The target was the disintegrin domain of the zinc metalloproteinase/disintegrin from the pit viper Protobothrops flavoviridis. The site consisted mostly of loops, together with a short helix near the C-terminus.

Target sequence: TPVSGNEFLEAGEECDCGSPSNPCCDAATCKLRPGAQCADGLCCDQCRFKKKRTICRIARGDFPDDRCTGLSNDCPRWNDL

Starting minibinder, 94 residues: HKKKLKKARKELIAVVKEMIKINEAALKAAENAGGADPDEIQLLKSDIKDLKKILKRLKKPVSLRQVLKAVKYMMENDLAPEEELEEIKKIITH

A model of the two together, with the target as the first chain:
């Protein structure tokens, strides 16, 4: 473990322990399963981050759609109305 | 201040217009080459579309916050050289 005597996980590596239906999450530990990058979020697909530039939120105005970064399960909100 | 907004908006519009020109030329060259990678063509088209929407938004009334968001969006999506975008960001934050 990265921290001696502690079982804390890095931010973004925690997931819902109460749902056995999420194959990306180890229900026993509340940690991402080995090889999983993410368990949920608009930019997570099958335990992996969605490809950079994937549209994850449609803009309502003249500003471009929000796109995945390829490095996070978050869909950044640039078109903040 | 209003002077910061006017300068940052003007500078960003200039960068966006130049990037549209560069990307449209690159797209034309790729299409004329006859063997260009379809993924490259789609990326160029997507970037041109994003740049044109940003330009349209900047030509309307904007706040300094909205100009900063446009700069950050362009940085995140590699729509212009980072050094040019950082210079505009400095106008807004200094």
């Amino acid at each position: 473990t990265p921290v001696s005597g502690n079982e804390f996980l890095e931010a973004g590596e925690e997931c819902d322990c109460g749902s056995p239906s999420n194959p990306c999450c180890d229900a026993a530990t509340c940690k991402l399963r080995p090889g999983a990058q993410c368990a949920d979020g608009l930019c997570c697909d099958q335990c992996r981050f969605k490809k950079k530039r994937t549209i994850c939120r449609i803009a309502r105005g003249d500003f471009p759609d929000d796109r995945c970064t390829g490095l996070s399960n978050d869909c950044p909100r640039w078109n903040d109305l | 201040h209003k002077k910061k907004l006017k300068k940052a908006r003007k500078e960003l519009i200039a960068v966006v217009k130049e990037m549209i020109k560069i990307n449209e030329a690159a797209l034309k060259a790729a299409e004329n080459a006859g063997g260009a990678d379809p993924d490259e063509i789609q990326l160029l088209k997507s970037d041109i579309k994003d740049l044109k929407k940003i330009l349209k938004r900047l030509k309307k009334p904007v706040s300094l916050r909205q100009v900063l968001k446009a700069v950050k969006y362009m940085m995140e999506n590699d729509l212009a050289p980072e050094e040019e975008l950082e210079e505009i960001k400095k106008i807004i934050t200094h």

The target offered basic residues (K52, R53, R67), acidic ones (D62, D65, D80) and nonpolar surface (F63, P64, P76, W78, L81), which the binder met mainly with its second and third helices. All structures and binding outcomes described here were computed, not measured. Each step mutated the parent sequence, meaning the best design up to that point.

## Step 1: Positions 61 and 76

P61→K + E76→M had a large positive predicted effect. In helix 3, the glutamate had rested against target W78, whereas methionine lay against target P76 and L81, a nonpolar patch that plausibly suited a flexible, uncharged side chain. Loop position 61 made no lasting contact in either form. Contacts along helix 2 also shifted, and neither mutation could be credited alone. Both were carried forward.

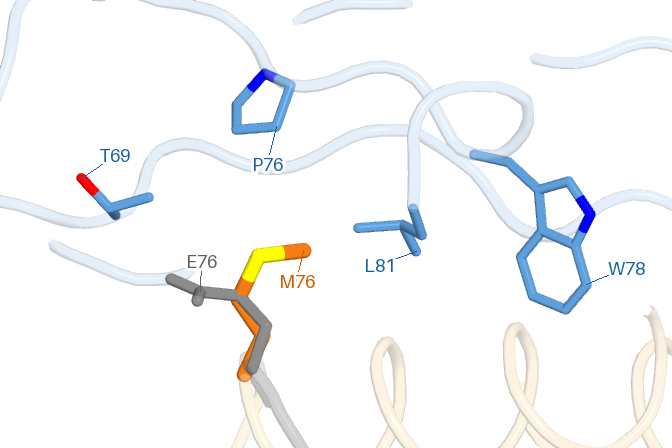
E76→M beside target P76, W78 and L81, with the old side chain gray, the new one orange and target residues blue. In every panel, a dashed line is a polar contact in that particular model; the text counts only contacts that most of the models share.

## Step 2: Positions 22 and 46

With I22→E + S46→A, predicted affinity rose slightly. Binder residue 46, in helix 2, hydrogen-bonded to target R67 through its backbone, so alanine preserved the bond. Position 22, in helix 1, lay outside the interface. The contacts did not explain the gain, but both mutations entered the parent sequence.

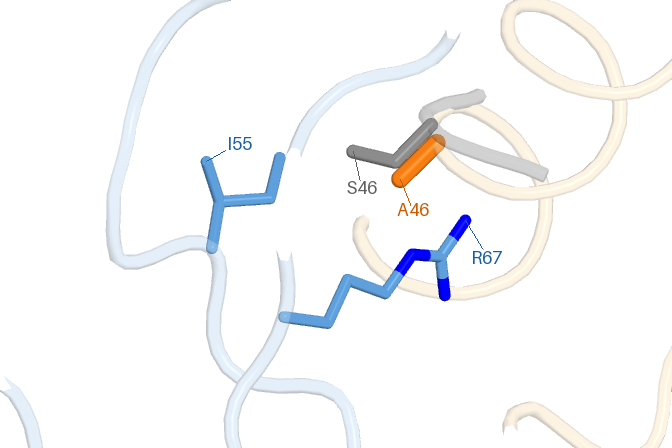
S46→A with target I55 and R67.

## Step 3: Positions 50 and 69

Predicted affinity fell sharply after D50→L + K69→M, and the binder could no longer be placed reliably. Binder D50 had formed a salt bridge with target R67, while binder K69 had lain against target W78 and L81 and bonded to the backbone of N79. Losing these polar groups may have been responsible. The pair was discarded.

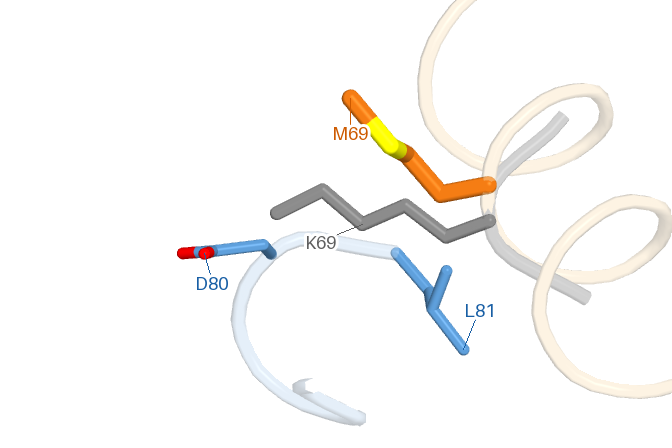
K69→M near target D80 and L81, with the old binder superimposed on the new pose.

## Step 4: Positions 50, 76 and 92

D50→A + M76→L + I92→A left predicted affinity about level. Alanine 50 only grazed target P64 and R67, giving up the salt bridge but also removing a negative charge near target D65, changes that may have offset each other. Leucine 76 reached target P76 but not L81, and position 92 in helix 4 stayed off the interface. The parent sequence was retained.

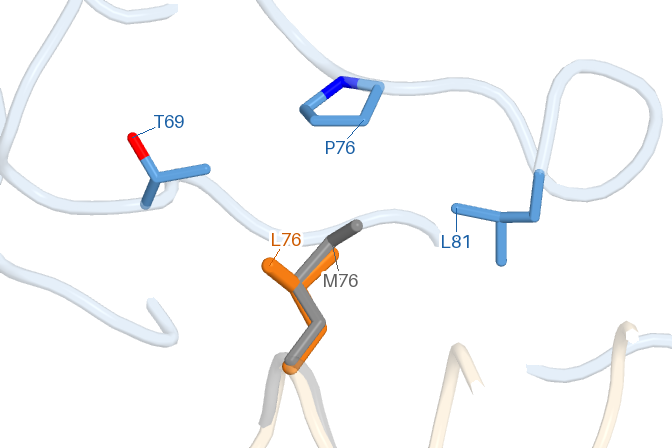
M76→L with target T69, P76 and L81.

## Step 5: Positions 47, 77 and 78

The predicted effect of D47→W + N77→Q + D78→E was strongly negative, with no dependable binding pose. All three original residues had faced the target's basic patch: the aspartate at 47 paired with R53 and R67, the asparagine contacted both arginines, and the aspartate at 78 paired with K52. A bulky, neutral tryptophan could have disrupted this network, as could the two lengthened side chains. None was kept.

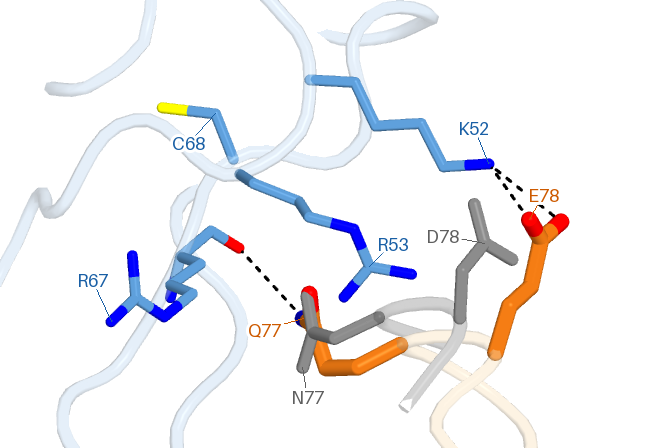
N77→Q + D78→E with target K52, R53 and R67.

## Step 6: Positions 2, 5 and 84

K2→L + L5→D + E84→G produced a small rise in predicted affinity. These positions, in helices 1 and 4, had no persistent contact with the target before or after. Binder K69 gained a hydrogen bond to the backbone of target L81, so any benefit was presumably indirect. This design became the parent sequence.

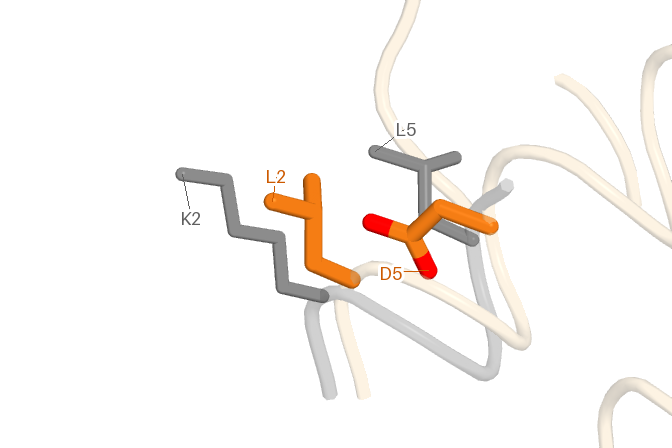
K2→L + L5→D, with no target residue near enough to draw.

## Step 7: Positions 70 and 72

After A70→L + K72→F, predicted affinity fell steeply. In helix 3, the alanine had brushed target W78, but leucine found no stable contact. The lysine had leaned on target L81, whereas phenylalanine only skimmed target W78. Binder K69 also traded contacts with target N79 and L81 for others, suggesting that the added bulk unsettled the fit against the target's C-terminus. Both mutations were dropped.

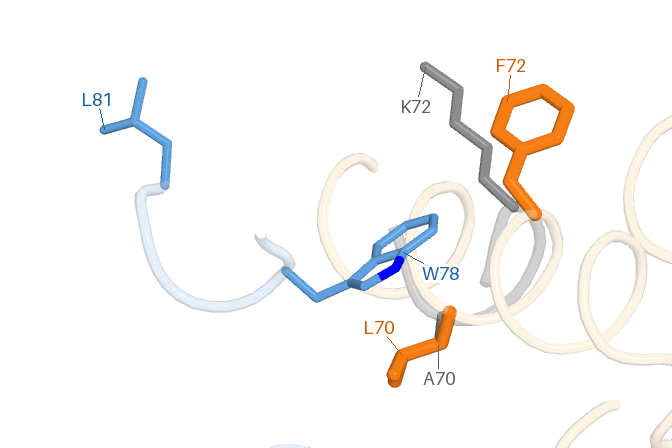
A70→L + K72→F with target W78 and L81.

## Step 8: Positions 46 and 76

A46→D + M76→I had a negative predicted effect. Aspartate kept the backbone bond to target R67 and added contact with target I55. Isoleucine, shorter and more branched than methionine, lost target P76 and scarcely reached L81. The bond from binder Y73 to target R67 also disappeared, as did the salt bridge from binder K49 to target D65. These losses probably outweighed the new packing, and the parent sequence stood.

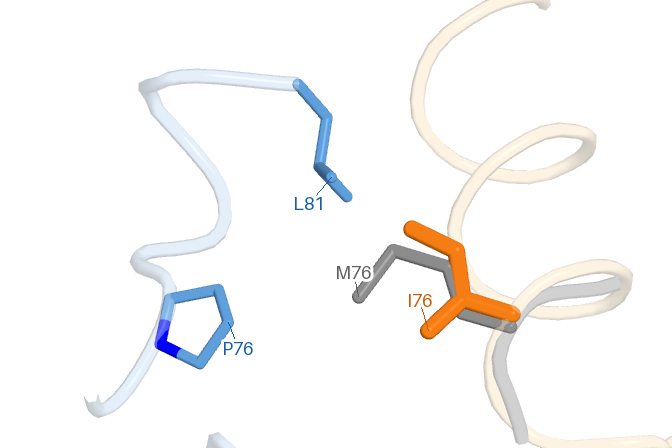
M76→I with target P76 and L81.

## Step 9: Positions 24, 89 and 90

The predicted effect of E24→K + K89→E + K90→A was essentially neutral. None of these residues in helices 1 and 4 engaged the target, which may be why even charge reversals were tolerated. They were not carried forward.

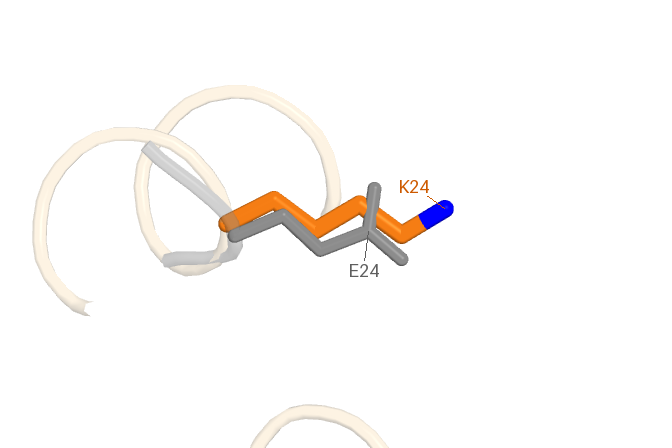
E24→K, with no target residue within drawing range.

## Step 10: Positions 73 and 77

Y73→F + N77→E brought a large fall in predicted affinity and left the binding pose uncertain. Binder Y73 had packed against target P64, D65, W78 and L81 while hydrogen-bonding to R67 and the D65 backbone. Phenylalanine kept the ring but lacked the hydroxyl for such bonds. Glutamate added length and charge where asparagine had fitted against target R53 and R67. Either change could have been responsible, and both were rejected.

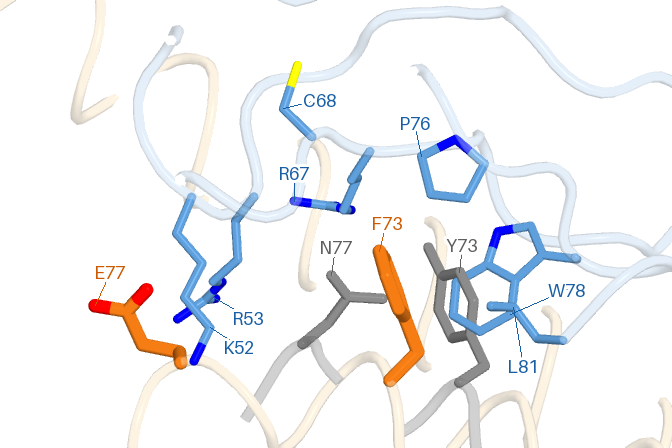
Y73→F + N77→E with target K52, R53, R67, W78 and L81.

## Step 11: Positions 43, 69 and 90

Predicted affinity fell with L43→I + K69→R + K90→E. Leucine 43, in helix 2, had packed against target R53, which isoleucine hardly reached. Arginine 69 preserved the lysine's contacts and added packing against target N79, while position 90 remained outside the interface. Looser packing at 43, or the lost salt bridge between binder K49 and target D65, may have contributed. The parent sequence was unchanged.

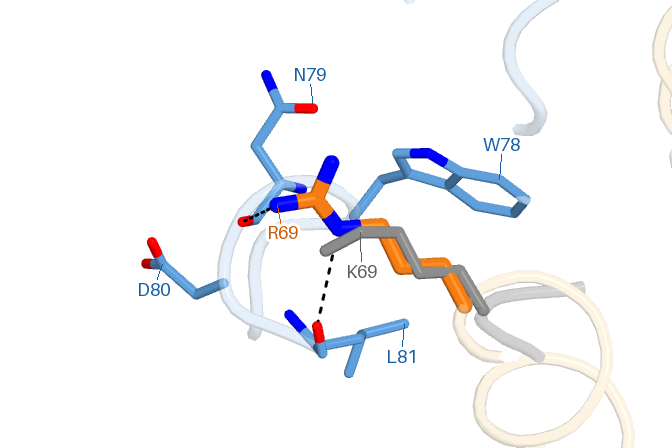
K69→R with target W78, N79, D80 and L81.

## Step 12: Positions 43, 73 and 77

For L43→I + Y73→F + N77→E, the predicted effect was severely negative, and no trustworthy pose emerged. The original residues had together engaged target R53, R67 and the surface around W78. Because the mutations at 73 and 77 had given the same result in step 10, L43→I was not needed to explain it. All three were set aside.

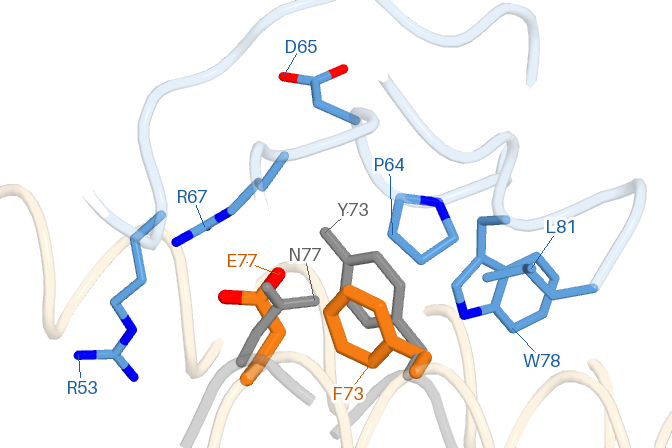
Y73→F + N77→E with target R53, P64, D65, R67 and W78.

## Step 13: Positions 23 and 50

Predicted affinity hardly moved with N23→T + D50→S. Serine replaced the salt bridge to target R67 with a hydrogen bond and removed the like charge beside target D65. Position 23, in helix 1, made no regular contact. Together with step 4, this suggested that a small residue at 50 did not need a charge. Neither mutation was adopted.

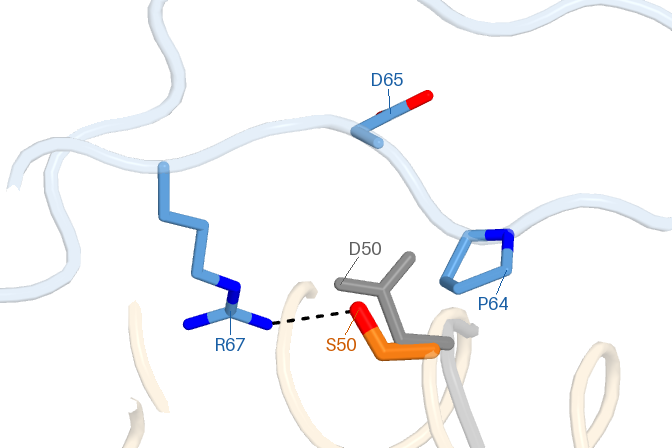
D50→S with target P64, D65 and R67.

## Step 14: Positions 47, 53 and 70

D47→W + K53→E + A70→M made predicted affinity fall greatly, and the complex could not be modelled with confidence. Tryptophan again removed the carboxylate that had paired with target R53 and R67. Binder K53 had lain along target D62 and F63, where glutamate risked repulsion, and methionine added bulk beside target W78. Their separate effects were unresolved, and none was retained.

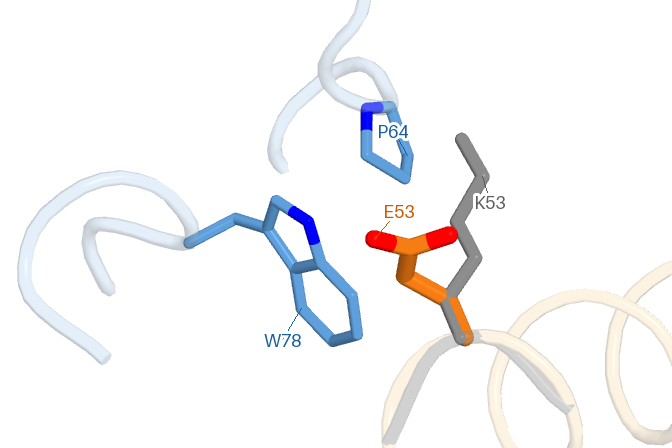
K53→E with target P64 and W78, the old binder overlaid on the new pose.

## Step 15: Positions 54, 69 and 77

A large negative predicted effect followed I54→Y + K69→L + N77→W, leaving the binder without a reliable placement. Binder I54 had rested on target P64 and binder N77 on target R67, so large aromatic rings may have crowded both spots. Leucine 69 also lacked the amine suited to bonding with the target's C-terminal backbone. The parent sequence was kept.

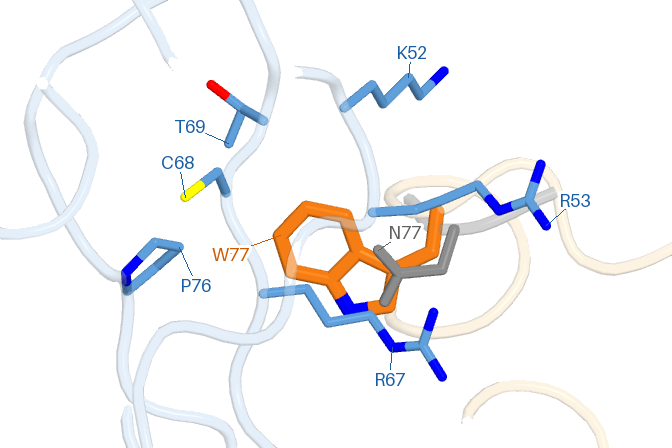
N77→W with target K52, R53, R67 and P76.

## The resulting design and its interface

The best design came from step 6 and carried K2→L + L5→D + I22→E + S46→A + P61→K + E76→M + E84→G. Its predicted affinity was far above that of the starting binder, and its interface was modelled with confidence.

Final sequence: HLKKDKKARKELIAVVKEMIKENEAALKAAENAGGADPDEIQLLKADIKDLKKILKRLKKKVSLRQVLKAVKYMMMNDLAPEEGLEEIKKIITH

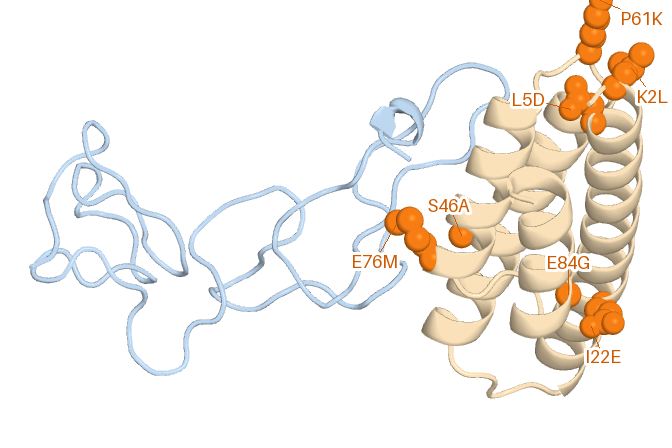
The whole final complex, with the target pale blue, the binder pale orange and side chains that differ from the start as orange spheres.

The predictions favored a binder that matched each part of the site. Binder D47 and D78 supplied acids for the target's basic patch, supported by L43 and a compact N77. Binder K49 paired with target D65, and the basic K53, K56, R57 and K60 surrounded target D62. Binder I54 covered target P64, while binder Y73 combined aromatic packing with hydrogen bonds. At the target's C-terminal end, the favored residues were lysines at binder positions 69 and 72 and a flexible nonpolar side chain at 76, where methionine reached more of the surface than leucine or isoleucine. Position 50 tolerated aspartate, alanine or serine.

The predictions disfavored designs with added bulk at binder positions 47, 54, 70 or 77, leucine at 50, an acid at 53, isoleucine at 43 or 76, phenylalanine at 72 or 73, or a substitute for K69. Each of these appeared alongside other mutations, so the cautions applied most firmly to the combinations tested.